User: A lone tryptophan sits in a mostly helical site on my target, a DUF721 domain-containing protein from Candidatus Peregrinibacteria.

The target sequence is: MDSIRSLLPKVLRKRGLHAHAEASLVVHRSTLWIREQLPALAADIHVEKLQDATLIIRCKNSVAAQECQMLASKLKTYLEQECGITVKEVCIMRA

My starting nanobody is: QVQLQESGGGLVQAGGSLRLSCAASGSTSSILSMGWYRQAPGKEREFVAAIYRGGVTLYADSVKGRFTISRDNAKNTVYLQMNSLKPEDTAVYYCAVRVYGGTLYEYWGQGTQVTVSS

How do they meet?

Model: Numbering runs sequentially along each chain, with no antibody scheme. The binder's CDR2 lies against target Trp33, Glu36 to Pro39, Glu67, Leu71 and Lys74, while CDR1 and CDR3 together reach target Leu41, Asn61, Val63 and Glu67. These structures and every effect on binding are computational predictions, not measurements.

User: Binder Arg98 forms a salt bridge with target Glu67. Will the target be bound less tightly after Arg98Leu?

Model: Yes, far less tightly, by prediction. The candidate has no reliable pose, probably because leucine has no charge to pair with the glutamate.

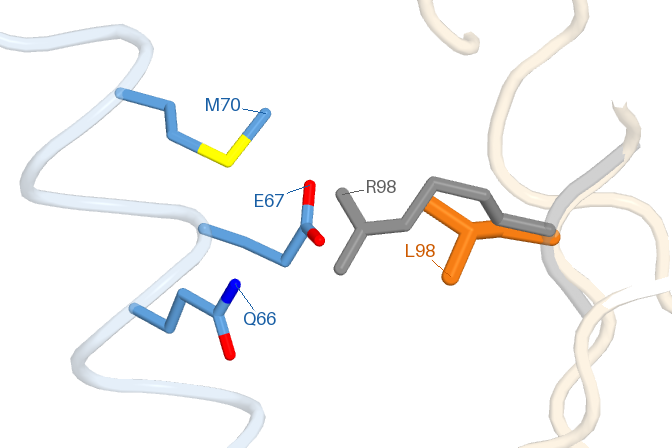
Arg98Leu is overlaid near target Gln66, Glu67 and Met70, with the old side chain gray, the new one orange and target residues blue. These views use one predicted model apiece and draw its polar contacts as dashes; only those that persist from model to model count as bonds in the text.

User: Binder Arg53 rests against target Pro39. Could Arg53Met weaken the interaction?

Model: Unlikely; it is predicted to strengthen it, and this becomes the best design so far. Methionine keeps the same contact, and an uncharged, flexible chain may suit the nonpolar proline ring better.

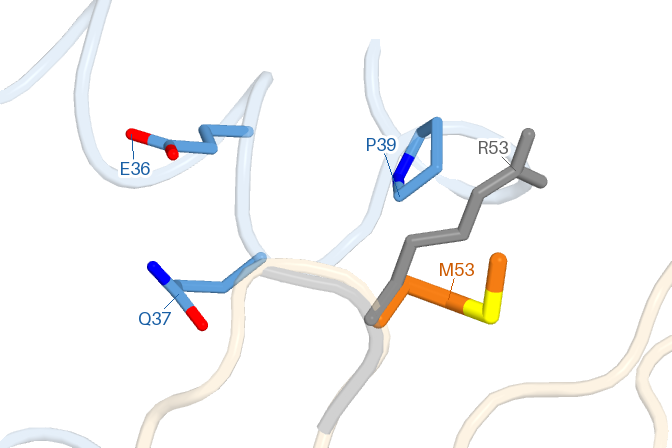
Arg53Met is shown with target Glu36, Gln37 and Pro39.

User: Binder Val56 nestles against target Trp33, Gln37 and Lys74, and its backbone hydrogen-bonds to that glutamine. Is Val56Tyr enhancing, neutral or detrimental for affinity?

Model: Strongly detrimental in the prediction, with no convincing placement on the target. A tyrosine ring is probably too large for the space valine fills.

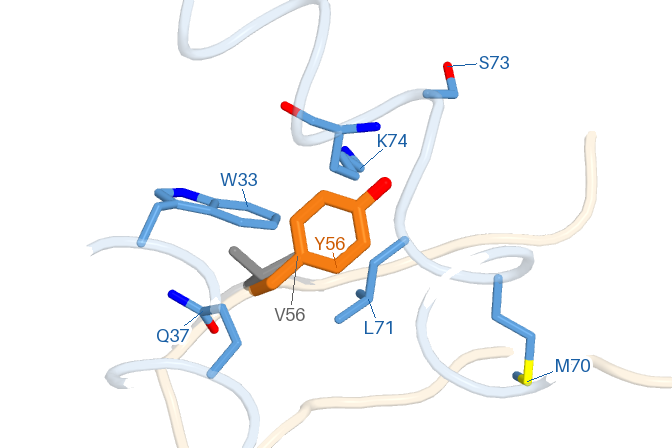
Val56Tyr is overlaid near target Trp33, Gln37, Leu71 and Lys74.

User: The backbone of binder Gly54 hydrogen-bonds to target Gln37 and the backbone of target Glu36. Suppose Gly54Leu were present. Would this be a poorer binder?

Model: Yes, it is predicted to be much poorer, and its position is uncertain. The chains may approach too closely here to admit a side chain.

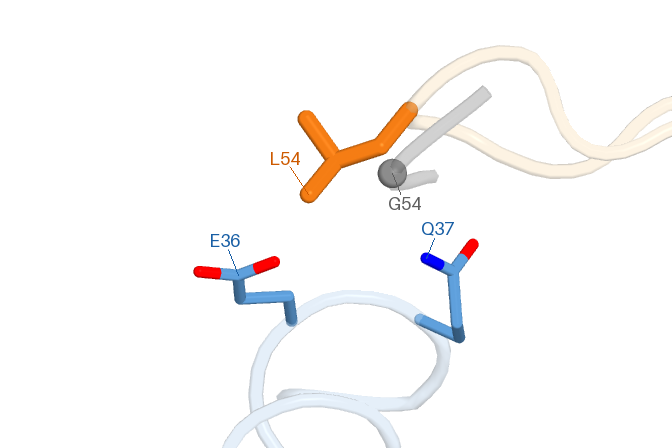
Gly54Leu is shown with target Glu36 and Gln37.

User: Binder Leu32, in CDR1, touches target Leu41 and Glu67. Does Leu32Asn bind less well than the best design so far?

Model: Yes, far less well, as modelled. No dependable complex emerges. A polar amide is likely a poor partner for the target's leucine.

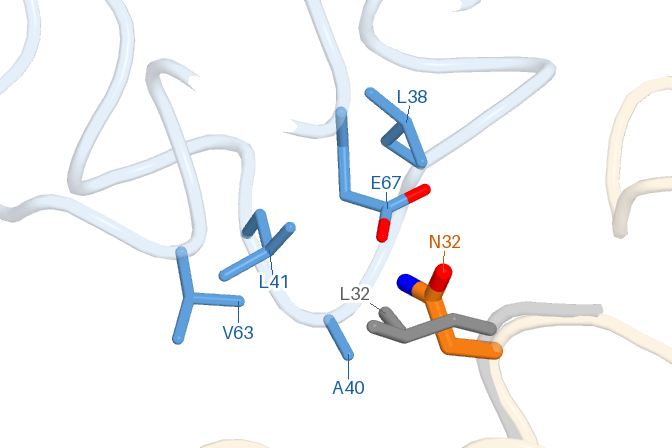
Leu32Asn is overlaid near target Leu38, Leu41, Val63 and Glu67.

User: Leu32Thr replaces that same binder leucine beside target Leu41 and Glu67. Is binding preserved?

Model: No, predicted binding is greatly reduced, again without a clear pose. Threonine is shorter and partly polar, so it may fail to reach the nonpolar surface that leucine covers.

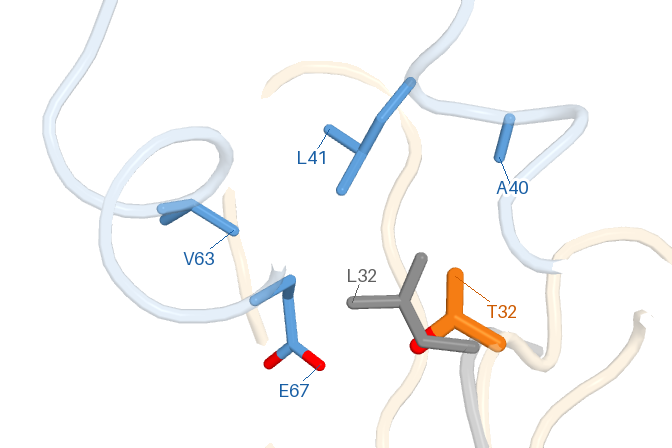
Leu32Thr is overlaid near target Ala40, Leu41, Val63 and Glu67.

User: Binder Gly55 hydrogen-bonds through its backbone to target Gln37. Will the target be bound less tightly after Gly55Leu?

Model: No, about equally tightly, by prediction, so glycine stays. The leucine only grazes target Gln37, and the hydrogen bond is no longer seen. There seems to be room for a side chain, but little for it to grip.

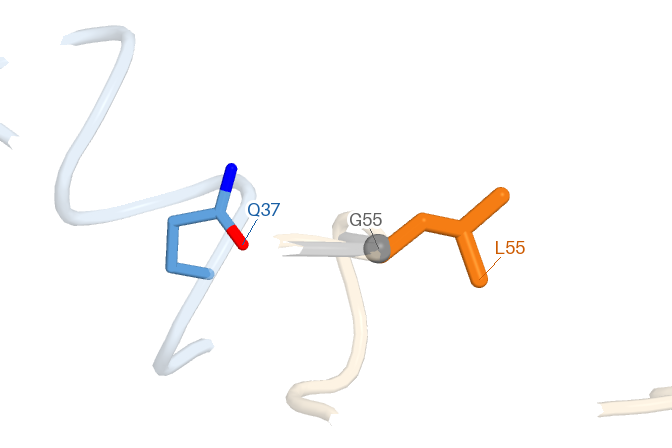
Gly55Leu is shown with target Gln37.

User: Could Leu32Lys, at the binder's contact with target Leu41 and Glu67, weaken the interaction?

Model: Yes, it is expected to weaken it greatly. The binder adopts a different pose, where its lysine lies against target Gln81 and hydrogen-bonds to that residue's backbone. The original spot seems to favor a nonpolar side chain despite the nearby glutamate.

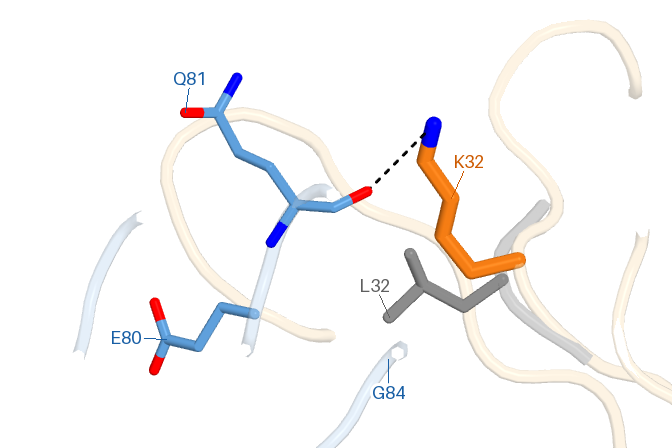
Leu32Lys is shown in an overlay with target Glu80, Gln81 and Gly84.

User: Arg98Tyr replaces the binder's salt-bridge partner for target Glu67. Is its effect enhancing, neutral or detrimental?

Model: Detrimental, by a large computed margin, with no trustworthy pose. Tyrosine can donate a hydrogen bond, but that apparently cannot replace the charged group of arginine.

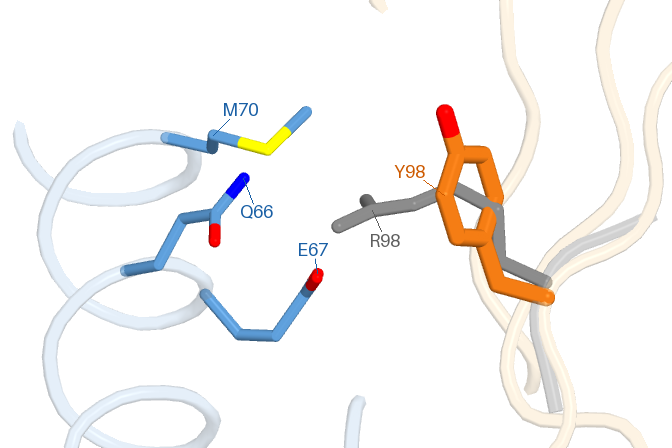
Arg98Tyr is overlaid near target Gln66, Glu67 and Met70.

User: Suppose Gly54Ser were present, where the binder's backbone bonds to target Glu36 and Gln37. Would this be a poorer binder?

Model: Yes, a far poorer one in the prediction, with no settled placement. Serine is small, so the loop may need a backbone shape that only glycine adopts easily.

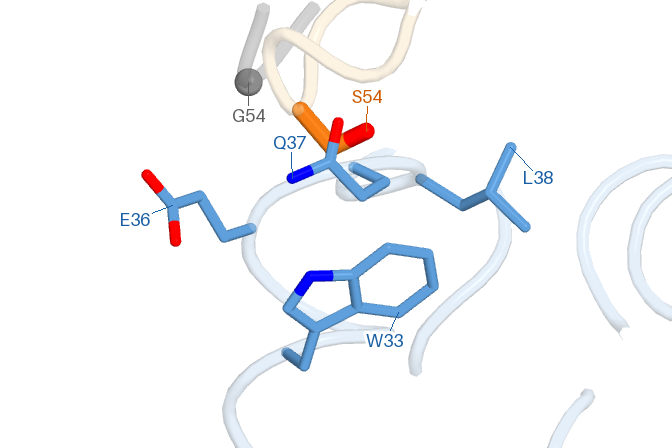
Gly54Ser is overlaid near target Trp33, Glu36, Gln37 and Leu38.

User: Arg98His puts a histidine where the binder pairs with target Glu67. Does this candidate bind less well than the best design so far?

Model: Yes, it is predicted to bind much less well, and its contacts are uncertain. Histidine is shorter and mostly uncharged at neutral pH, so it probably cannot maintain the salt bridge.

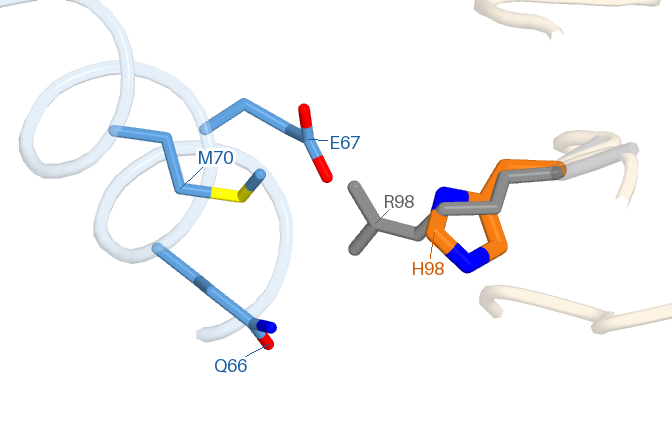
Arg98His is overlaid near target Gln66, Glu67 and Met70.

User: Binder Tyr100, in CDR3, lies on target Leu41 and Val63 and hydrogen-bonds to target Asn61. Is binding preserved with Tyr100Asn?

Model: Yes, predicted binding is essentially preserved, though the change is not carried forward. Asparagine still touches target Leu41 and gains a hydrogen bond to the backbone of target Ala40, which may offset the lost contacts.

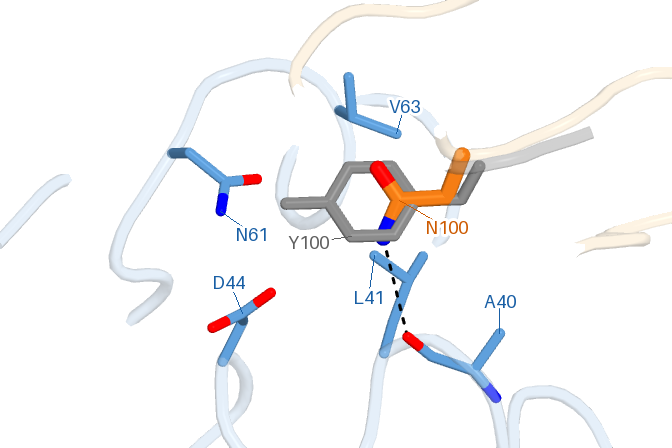
Tyr100Asn is shown with target Ala40, Leu41, Asn61 and Val63.

User: Arg98Lys keeps a positive charge at the binder position that pairs with target Glu67. Will the target be bound less tightly?

Model: Yes, far less tightly, as computed, and no reliable pose is found. Charge alone seems insufficient. Arginine's longer reach and its flat guanidinium group, which can donate several hydrogen bonds, may both matter.

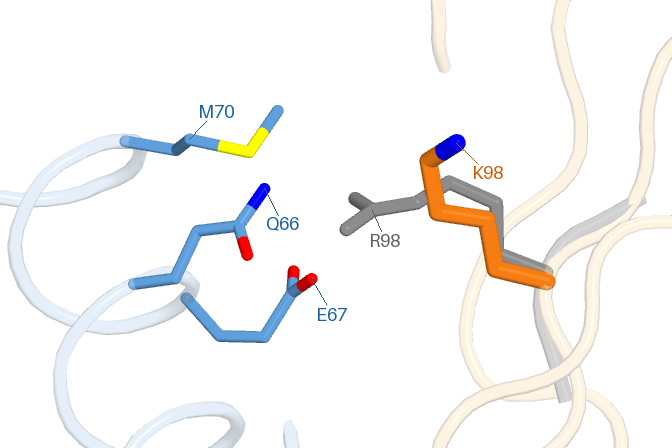
Arg98Lys is overlaid near target Gln66, Glu67 and Met70.

User: Could Arg98Asn, on the binder's side of that same bridge to target Glu67, weaken the interaction?

Model: Yes, a large loss is predicted, leaving no well-defined complex. Asparagine is short and neutral, so it likely supplies neither the reach nor the charge.

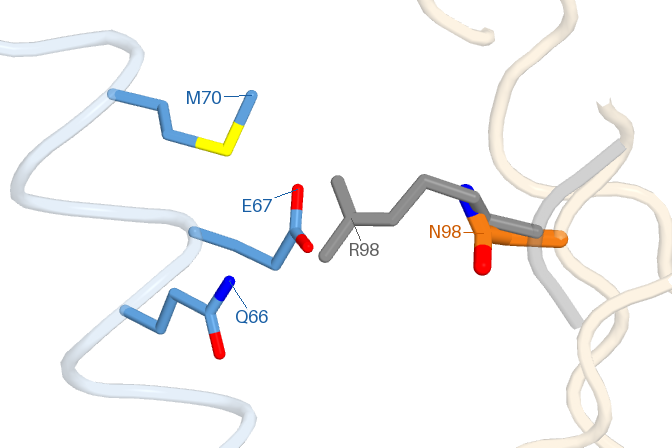
Arg98Asn is overlaid near target Gln66, Glu67 and Met70.

User: Tyr100Trp replaces the binder tyrosine that meets target Leu41, Asn61 and Val63. Is it enhancing, neutral or detrimental?

Model: Enhancing, by prediction, and it joins Arg53Met in the best design so far. Tryptophan gives up the hydrogen bond but spreads across target Ala40, Leu41, Asn61 and Val63. Its broader ring probably covers this largely nonpolar patch more fully.

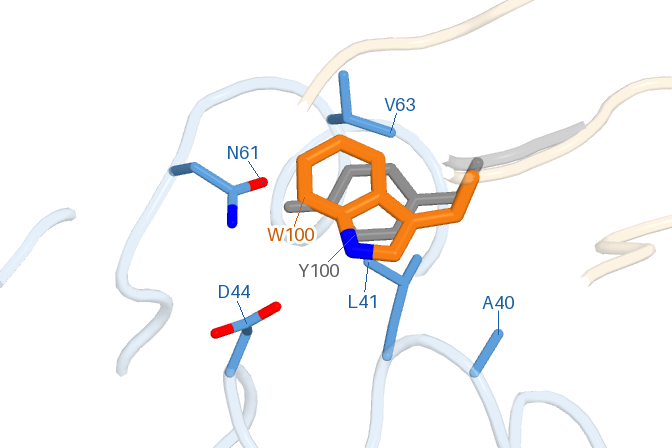
Tyr100Trp is shown with target Ala40, Leu41, Asn61 and Val63.

User: Binder Met53 now touches target Pro39 and shares a backbone-to-backbone hydrogen bond with target Gln37. Suppose Met53Arg were present. Would this be a poorer binder?

Model: Yes, a much poorer one as modelled, with no dependable pose, so methionine stays. This fits a preference for a nonpolar chain beside the proline. However, the starting design docks with arginine here, and the contacts do not explain so large a drop.

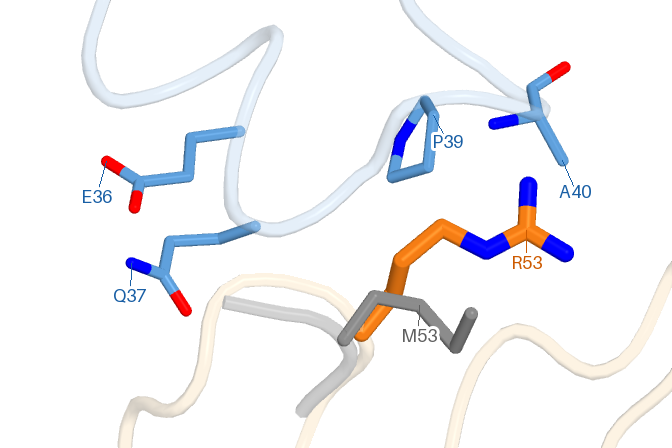
Met53Arg is overlaid near target Glu36, Gln37, Pro39 and Ala40.

User: Binder Tyr52 presses against target Leu38 and Leu71 and hydrogen-bonds to target Glu67. Does Tyr52Leu bind less well than the best design so far?

Model: Yes, far less well in the prediction, and it cannot be placed with confidence. Leucine is nonpolar but lacks both ring and hydroxyl, and either loss could be responsible.

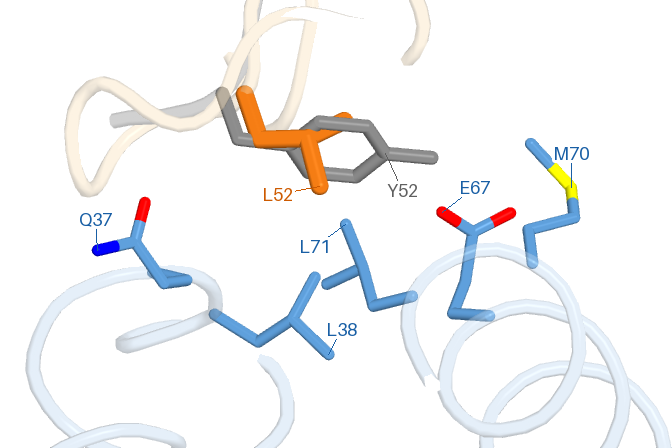
Tyr52Leu is overlaid near target Leu38, Glu67 and Leu71.

User: Gly54Glu alters the binder glycine whose backbone bonds to target Glu36 and Gln37. Is binding preserved?

Model: No, predicted binding falls sharply. The binder takes another pose, where the new glutamate makes no consistent target contact. As with leucine and serine, losing glycine is the likely problem, and repulsion from target Glu36 may add to it.

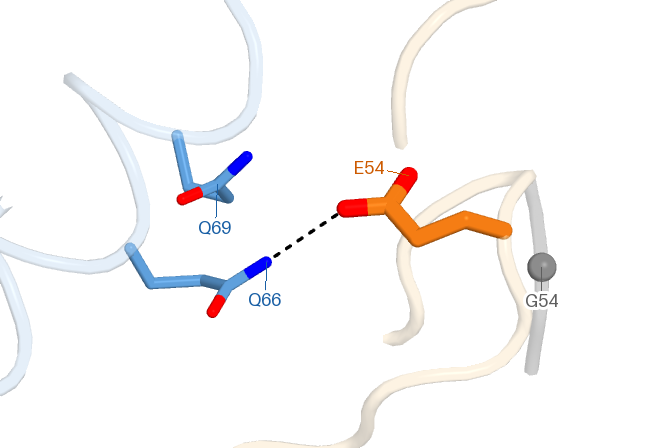
Gly54Glu is shown in an overlay with target Gln66 and Gln69.

User: Which design is best overall?

Model: The one carrying Arg53Met+Tyr100Trp, which has a confidently modelled interface and is predicted to bind far better than the start.

Its sequence is: QVQLQESGGGLVQAGGSLRLSCAASGSTSSILSMGWYRQAPGKEREFVAAIYMGGVTLYADSVKGRFTISRDNAKNTVYLQMNSLKPEDTAVYYCAVRVWGGTLYEYWGQGTQVTVSS

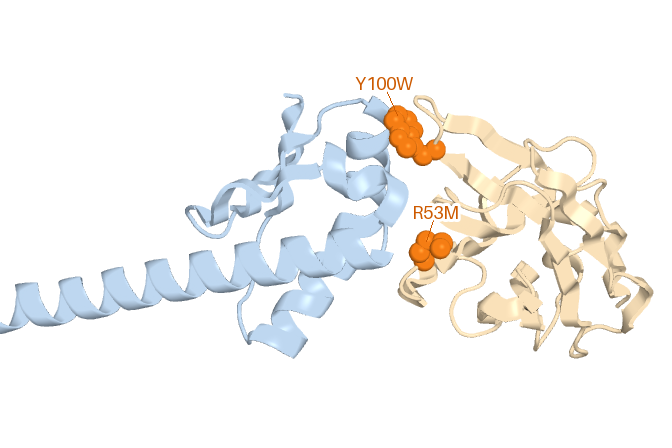
The whole final complex shows the target in pale blue and the binder in pale orange, with the side chains from Arg53Met+Tyr100Trp as orange spheres.

User: What does this target want from a binder?

Model: The predictions favor precise polar contacts surrounded by nonpolar packing. Target Glu67 takes a salt bridge from binder Arg98 and a hydrogen bond from binder Tyr52, whose ring also meets two target leucines. The binder's backbone from Met53 to Thr57 hydrogen-bonds along target Glu36, Gln37 and Lys74, a close fit that appears to need glycine at 54 and a compact side chain such as valine at 56.

Around these, the favored binder residues are Leu32 against target Leu41, Met53 against target Pro39, and Trp100 across the patch around target Leu41 and Val63. Binder Leu58 and Leu104 add packing but are untested. Leucine at binder position 55 and asparagine at 100 are tolerated without gain.

On the binder, the predictions argue against replacing Arg98, even with lysine, trading Tyr52 for leucine, adding a side chain at 54, putting a bulky ring at 56, placing polar or charged residues at 32, or returning to arginine at 53.